# Fitting an antibody to a charged helical surface of Arc1

A surface that mixes charged and nonpolar side chains poses a difficult chemical problem. Charged groups give up water when a binder covers them and need polar partners in return, while the nonpolar patches between them call for a close fit. The site studied here, on activity-regulated cytoskeleton associated protein 1 (Arc1), was such a surface, built from helices and their connecting loops. All structures and outcomes below were computed predictions, and none was tested by experiment.

Target sequence: SGSGKPAYQIYMEFFQNKQDDHDPIDTFVIQKRALLAQLPSGRHDEETELDLLFGLLNIKYRKHISRHSVHTFKDLLEQGRIIEHNNQED

Starting antibody Fv: VH: QVQLQQSAAELARPGASVKMSCKASGYTFTSAYMHWIKQRPGQGLEWIGYINPKTGIIEYNQKFRDKTTLTADKSSSTAYMQLSSLTSEDSAVYYCAREPSERSQLDYWGQGTLVTVSA VL: QAVVTQESALTTSPGETVTLTCRSSTGAVGALYTANWVQEKPDHLFTGLIGGTINRIPGVPARFSGSLIGDKAALTITGAQTEDEAIYFCALTYQLTTVFGGGTKLTVL

In silico complex, binder last:
Amino acid sequence: SGSGKPAYQIYMEFFQNKQDDHDPIDTFVIQKRALLAQLPSGRHDEETELDLLFGLLNIKYRKHISRHSVHTFKDLLEQGRIIEHNNQED
Amino acid sequence: QVQLQQSAAELARPGASVKMSCKASGYTFTSAYMHWIKQRPGQGLEWIGYINPKTGIIEYNQKFRDKTTLTADKSSSTAYMQLSSLTSEDSAVYYCAREPSERSQLDYWGQGTLVTVSA
Amino acid sequence: QAVVTQESALTTSPGETVTLTCRSSTGAVGALYTANWVQEKPDHLFTGLIGGTINRIPGVPARFSGSLIGDKAALTITGAQTEDEAIYFCALTYQLTTVFGGGTKLTVL
Repeated sequence: SGSGKPAYQIYMEFFQNKQDDHDPIDTFVIQKRALLAQLPSGRHDEETELDLLFGLLNIKYRKHISRHSVHTFKDLLEQGRIIEHNNQED
Repeated sequence: QVQLQQSAAELARPGASVKMSCKASGYTFTSAYMHWIKQRPGQGLEWIGYINPKTGIIEYNQKFRDKTTLTADKSSSTAYMQLSSLTSEDSAVYYCAREPSERSQLDYWGQGTLVTVSA
Repeated sequence: QAVVTQESALTTSPGETVTLTCRSSTGAVGALYTANWVQEKPDHLFTGLIGGTINRIPGVPARFSGSLIGDKAALTITGAQTEDEAIYFCALTYQLTTVFGGGTKLTVL
């Protein structure tokens, strides 16, 4: 549910932290989308939300995932999980 | 125009396996996820899972993980679902449904494949 | 595991506005879940209406709209028509997994 915070405060919190080196893609996406969900309904479409989030991804994802190859959070999660799997291989 | 054409009804015995198909036309097969959904007579819908034909990645509903196998053939633009170790609980109509990778929309659905499991 | 709850049945009349709702037992729609709305007409005819909680699928009549009401997804039919008599399913997606609600039977008298 909404927090009652003004929109500018939600954006400040959203951009405050980039994805940490050990922060899984699933956790990061949930946290950031929960912040965006406090904005008025319909403020941003999914492409816009991805634009807002993409630069905050840890470099280990951004160096392998092109922004224009991702149109939904499902695309992002699929690609992010592949990268995590590949990084765990011996 | 987008079409999802599903294979014909199946009559099977308990313990057998069936494999059904969903042939896509009217769009680029690898540009969309293919979902599978179960509907028992007079019941609601159960999501089985999806396959991403572009990557081969599959996500299952845990309930169906040991029951179902999802595959896709890019060359024929066809998605497949196999049900194993059939029981009467598997008697249902099974649908494929498209979700474009650019949009979170389950926009086009196949006509359904009826599976009847009887002793 | 989430349970997705919808009204089992609703009755409306031609020209009236009716709102169907959809909720998850484990989280608010919009923060954790996004919604798709799907219409089932007789003989297993399924058609997508709304995806991404608010986005009307191309070709769907303008009288159908998706929104959030509190923690629930909502499908509103503004000016219901007799052909809108159908079963309406909500599908809520959390990350890569989807759960359907039990469906709402809409009767238009």

Residues were numbered sequentially along each chain, without a standard antibody numbering scheme. In the starting model, heavy-chain Y33, Y50, N52, I57, E59 and E99 engaged the target helix carrying K74, D75, E78, R81 and I82. Light-chain Y94, Q95 and L96 in CDR-L3 together covered target D26, I30, L77 and their neighbours. Each variant was built on, and compared with, the best design so far, called the reference.

## Heavy-chain S104I

Heavy-chain S104, in CDR-H3, formed a hydrogen bond with target E46. When it came to S104I, predicted binding became far worse.

The variant could not be placed reliably on the target, and the reference was kept. Isoleucine cannot donate a side-chain hydrogen bond, but bulk may have mattered as much: a branched hydrocarbon probably fitted poorly where a small hydroxyl had sat beside a carboxylate.

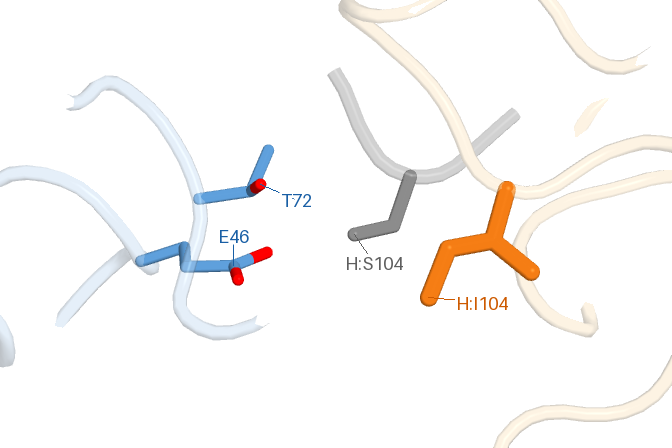
Heavy-chain S104I near target E46 and T72, with the old side chain in gray, the new one in orange and target residues in blue. Here and below, any dashes link polar atoms that lie close in one sampled model; the text goes by what most predictions agree on, which may be fewer bonds.

## Heavy-chain E102Y

Heavy-chain E102, in the same loop, only grazed target H71 and T72. With E102Y installed, the antibody was predicted to be a better binder.

The new tyrosine packed against target H71, although heavy-chain Y33 lost its hydrogen bond to the side chain of target D75. A broad ring probably offered more useful surface than the glutamate had, while removing a negative charge near an acidic part of the target. This variant became the reference.

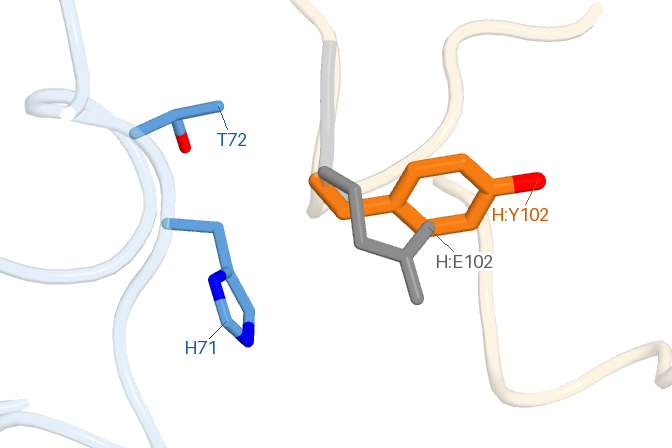
Heavy-chain E102Y beside target H71 and T72.

## Heavy-chain Y102T + light-chain Y94F + Q95D

Heavy-chain Y102 rested on target H71, and light-chain Y94 lightly touched target I30. Light-chain Q95 hydrogen-bonded to the side chain and backbone of target D26 and packed on I30 and L77. Together, the mutations made the antibody bind far worse in the prediction.

No dependable pose emerged, and the reference stood. Threonine removed the heavy-chain ring, and aspartate would have placed an acid beside target D26 in place of a hydrogen-bond donor. Either could have been costly, but the effects could not be separated.

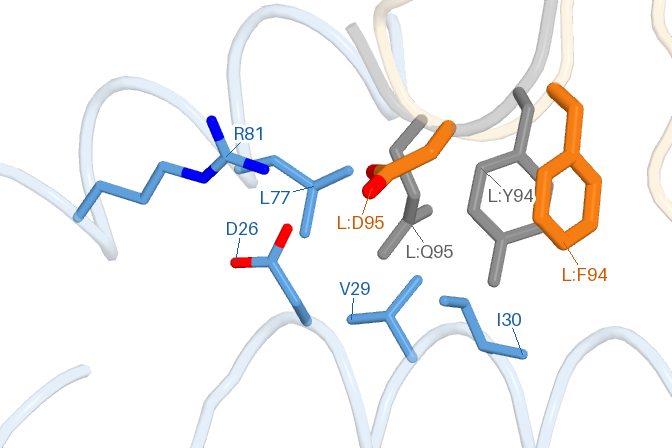
Light-chain Q95D + Y94F with target D26, V29, I30, L77 and R81.

## Heavy-chain I57Y + light-chain T34K + L96A

Heavy-chain I57 packed on target E78 and I82. Light-chain T34 brushed target R33, while light-chain L96 lay against target K74, L77 and R81. With this combination, predicted binding stayed about where it was.

Heavy-chain Y57 kept the old packing and added a hydrogen bond to target R81. Light-chain A96 reached only target K74, and light-chain K34 brought a positive charge close to target R33. Elsewhere, heavy-chain Y50 lost its hold on target E78 while heavy-chain T55 gained a hydrogen bond to it, and light-chain A31 picked up contacts with target R33 and A37. Gains and losses may have cancelled. The reference was unchanged.

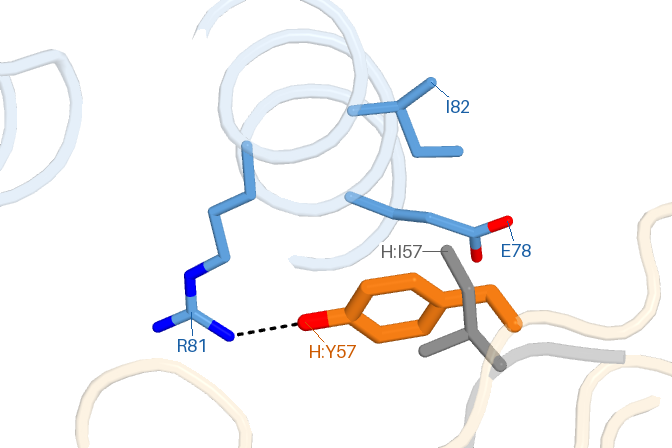
Heavy-chain I57Y with target E78, R81 and I82.

## Heavy-chain S101N + Y102E + light-chain Y94D

Heavy-chain S101 made a backbone hydrogen bond to target T72, next to the contact between heavy-chain Y102 and target H71. Light-chain Y94 lay at the edge of target I30. With these mutations installed, the antibody was predicted to be a far poorer binder.

The model found no convincing complex, so the reference remained. Y102E undid the earlier improvement, and trading both tyrosines for acids may have been unfavorable against a site already rich in carboxylates. No single mutation could be blamed.

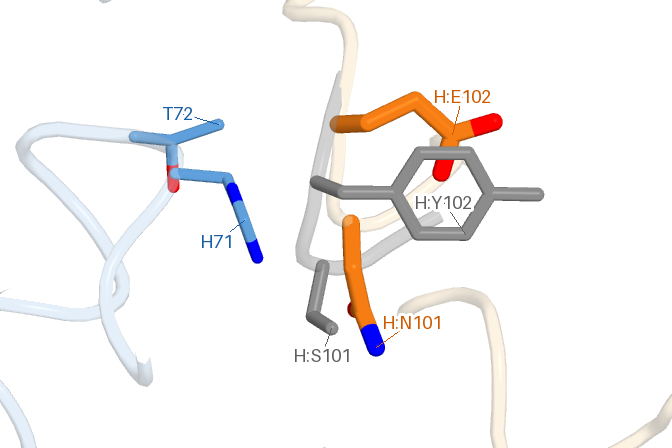
Heavy-chain Y102E + S101N near target H71 and T72.

## Light-chain A31F + L32V + I54N

All of these light-chain residues made only glancing contacts: A31 with target A34 and A37, L32 with target I30, and I54 with target S41 and G42. The mutations made the antibody bind better in the prediction.

Light-chain V32 now packed on target I30, R33 and A34. Light-chain F31 only skimmed target R33, A34 and A37, and light-chain N54 stayed as peripheral as its predecessor. The shorter valine may have let CDR-L1 settle against the helix, though the improvement belonged to the whole set. All three were carried into the new reference.

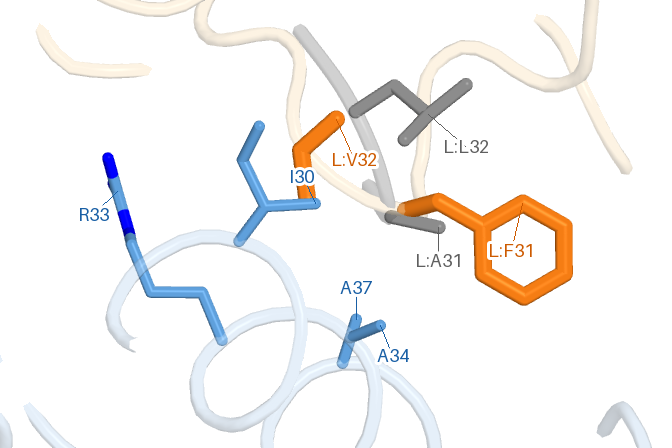
Light-chain A31F + L32V beside target I30, R33, A34 and A37.

## Heavy-chain S101N + light-chain G30D + V32L

The backbone of heavy-chain S101 still bonded to target T72. Light-chain G30 was just in reach of target A37, and light-chain V32 packed on target I30, R33 and A34. When it came to this set, predicted binding fell sharply.

There was no trustworthy pose to inspect, and the reference was retained. Replacing glycine can restrict a loop's backbone, and the longer leucine may have disturbed the CDR-L1 packing, but neither explanation was tested separately.

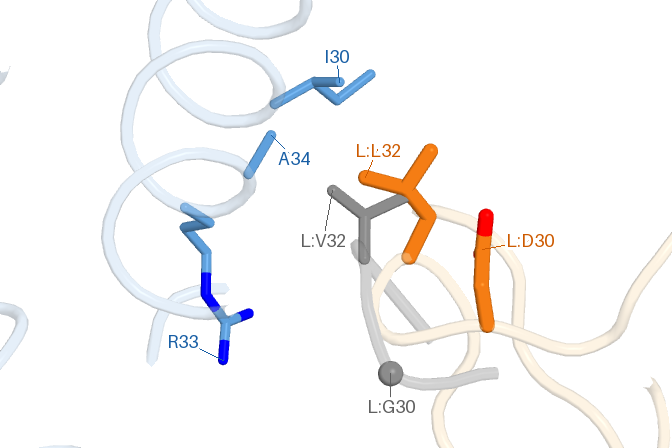
Light-chain V32L + G30D with target I30, R33 and A34.

## Heavy-chain S101N

Here heavy-chain S101, with its backbone hydrogen bond to target T72, was changed alone. With S101N installed, the antibody was predicted to be a weaker binder.

The asparagine merely brushed target H71 and T72, and the hydrogen bond disappeared, although light-chain F31 gained packing on target A34. Since the lost bond involved the backbone, the larger side chain probably shifted the loop as it was then built. The reference kept its serine.

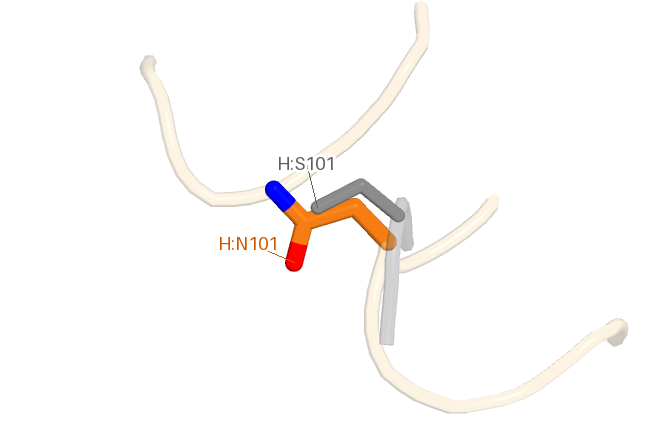
Close-up of heavy-chain S101N, with no target residue near enough to be drawn.

## Heavy-chain P100L

Heavy-chain P100, in CDR-H3, had no persistent contact with the target. P100L made the antibody bind far worse in the prediction.

Leucine made no lasting contact either, yet its heavy-chain neighbours let go: S101 of target T72, Y102 of H71 and S104 of E46. Heavy-chain Y33 gained a hydrogen bond to target T72. Proline restricts the backbone, so removing it without other changes probably loosened the shape that presented those neighbours. The reference stood.

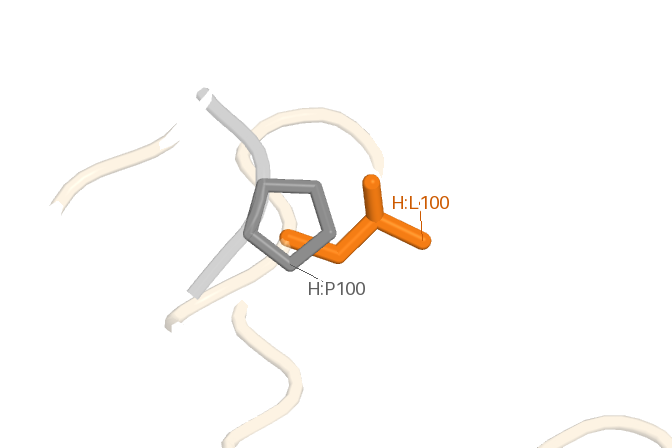
Heavy-chain P100L, with the old binder laid onto the new pose and no target residue near enough to be drawn.

## Heavy-chain P100L + S101N + Q105P

Neither heavy-chain P100 nor Q105 touched the target consistently, while heavy-chain S101 supplied the backbone bond to target T72. When these mutations were combined, predicted binding improved.

The pose shifted. Heavy-chain L100 and N101 only grazed the target, around T72, and P105 made no lasting contact. Heavy-chain Y102 moved from target H71 onto E46, heavy-chain S104 released E46, and heavy-chain Y33 gained hydrogen bonds to target T72 and D75.

P100L and S101N had each been harmful alone, so their effects depended on context. The new proline may have stabilized a different loop shape that accommodated both, although Q105P was never tried by itself. This variant became the reference.

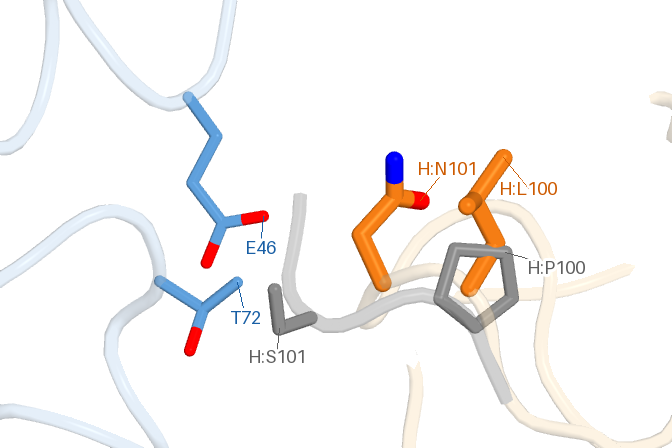
Heavy-chain S101N + P100L near target E46 and T72, with the old binder laid onto the new pose.

## Heavy-chain Y33R

Heavy-chain Y33, in CDR-H1, now hydrogen-bonded to target T72 and D75 and packed on T72 and K74. With Y33R installed, the antibody was predicted to be a much weaker binder.

The variant had no reliable binding pose, and the reference was kept. Arginine might have paired with nearby acids, but it probably could not replace a rigid ring that both packed and held a hydroxyl in position.

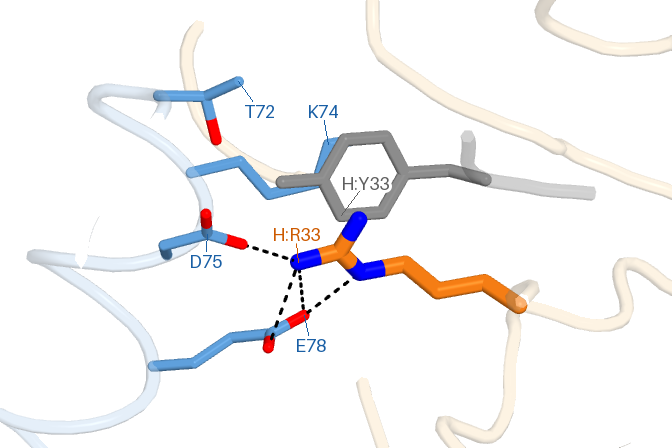
Heavy-chain Y33R with target T72, K74, D75 and E78.

## Heavy-chain R103N

Heavy-chain R103 formed a salt bridge with target E49 and a hydrogen bond to the backbone of target H44. R103N made the antibody bind far worse in the prediction.

Asparagine kept no stable contact. Heavy-chain Y102 gained a backbone hydrogen bond to target E46, while light-chain Q95 lost packing on target D26. The short, neutral amide apparently lacked both the reach and the charge for this acidic patch. Arginine stayed in the reference.

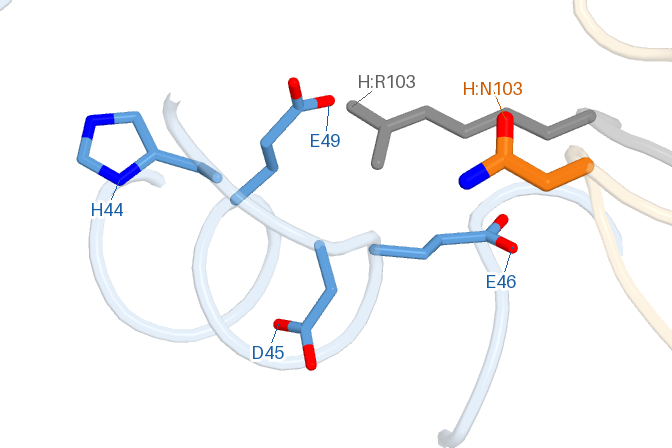
Heavy-chain R103N with target H44, D45, E46 and E49.

## Light-chain Y94K

Light-chain Y94 packed on target I30. When it came to Y94K, predicted binding was essentially unchanged.

Lysine made no regular contact with the target, which suggested that the tyrosine's packing contributed little in this pose and that a flexible, charged side chain could remain in solvent. The reference kept its tyrosine.

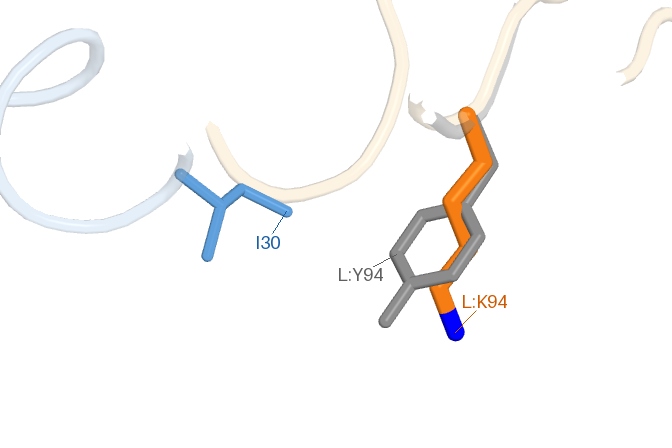
Light-chain Y94K near target I30.

## Heavy-chain Y102E + light-chain F31A + V32L

In the current reference, heavy-chain Y102 packed on target R33, E46 and F73 and hydrogen-bonded to E49. Light-chain F31 packed on target A34 and Q38, while light-chain V32 only brushed target I30. With these reversions installed, the antibody was predicted to be a poorer binder.

Heavy-chain E102 formed a salt bridge with target R33. It also packed on target E46 and made a backbone hydrogen bond to it, but this put like charges close together. Heavy-chain R103 lost its salt bridge to target E49. In the light chain, A31 just grazed target I30, L32 lost contact, and N54 gained a hydrogen bond to target S41. Repulsion and lost aromatic packing probably outweighed the gains. The reference remained.

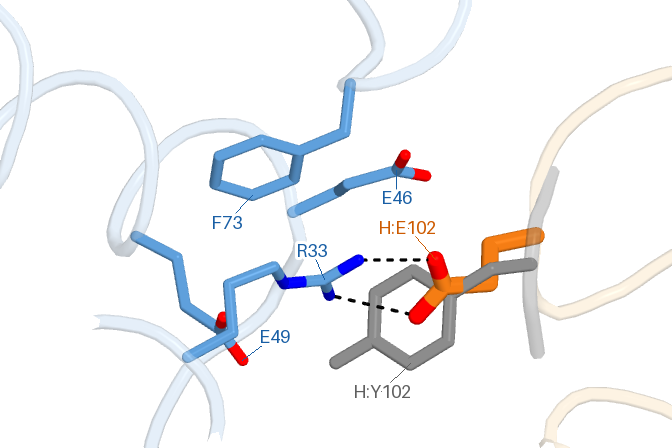
Heavy-chain Y102E among target R33, E46, E49 and F73.

## Heavy-chain Y33R + Y102E + light-chain F31A

Each mutation replaced an aromatic residue: heavy-chain Y33 at target T72, K74 and D75; heavy-chain Y102 at target R33, E46, E49 and F73; and light-chain F31 at target A34 and Q38. Together they made the antibody bind far worse in the prediction.

Heavy-chain R33 packed on target K74 and formed salt bridges with D75 and E78. Heavy-chain E102 again paired with target R33 while sitting near E46, and light-chain A31 had no lasting contact. Despite some gains elsewhere, heavy-chain Y50 and N52 lost packing on target K74 and E78, respectively, and heavy-chain R103 released target H44. New salt bridges apparently did not compensate for the missing rings, and the reference was kept.

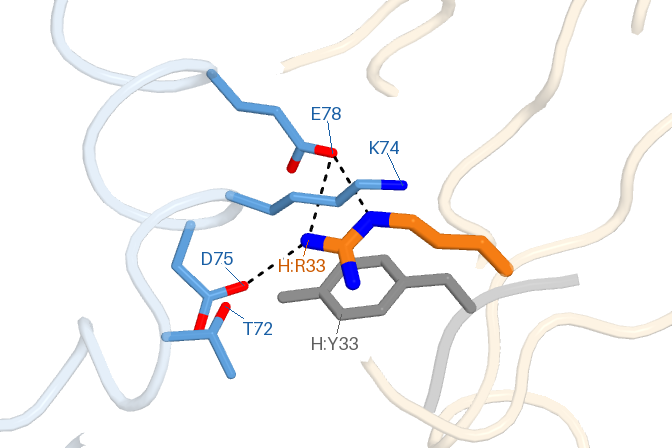
Heavy-chain Y33R beside target T72, K74, D75 and E78.

## The final design

The best design carried heavy-chain P100L + S101N + E102Y + Q105P and light-chain A31F + L32V + I54N. It was predicted to bind far better than the starting antibody, and its interface was modelled with confidence.

Final sequence: VH: QVQLQQSAAELARPGASVKMSCKASGYTFTSAYMHWIKQRPGQGLEWIGYINPKTGIIEYNQKFRDKTTLTADKSSSTAYMQLSSLTSEDSAVYYCARELNYRSPLDYWGQGTLVTVSA VL: QAVVTQESALTTSPGETVTLTCRSSTGAVGFVYTANWVQEKPDHLFTGLIGGTNNRIPGVPARFSGSLIGDKAALTITGAQTEDEAIYFCALTYQLTTVFGGGTKLTVL

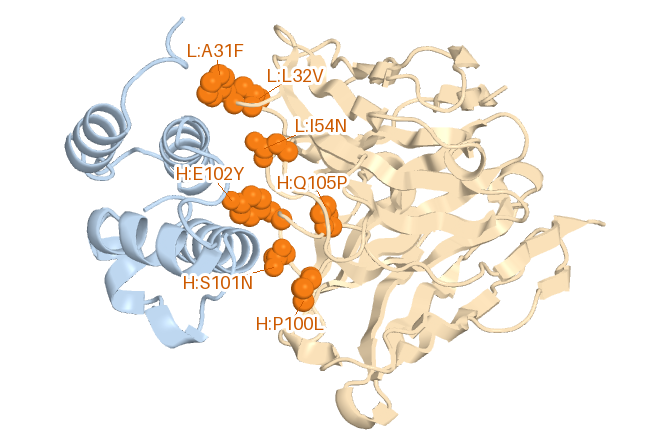
The final complex, with the target in pale blue, the binder in pale orange and side chains that differ from the start as orange spheres.

## What this target wanted from a binder

The predictions favored tyrosine at heavy-chain 33, against target T72, K74 and D75, and at heavy-chain 102, among target R33, E46, E49 and F73. They also favored a long, positive side chain at heavy-chain 103, reaching target E49 and the backbone of H44.

Other contacts supported the final model but were not tested individually. Heavy-chain K54, E59 and E99 paired with target D75, R81 and K74, respectively. Heavy-chain Y50 and N52 hydrogen-bonded to target E78, and heavy-chain I57 covered E78 and I82. The light chain supplied packing through F31 on target A34 and Q38 and through L96 on target K74, L77 and R81, while its Q95 amide met target D26. Light-chain 94 was more permissive, accepting lysine.

The predictions disfavored trading interface rings for charged side chains, even when salt bridges formed, as well as an acid beside target E46 and, in the starting loop, isoleucine at heavy-chain 104. They favored treating CDR-H3 as a unit: heavy-chain L100 and N101 appeared in an improved design only together and alongside P105.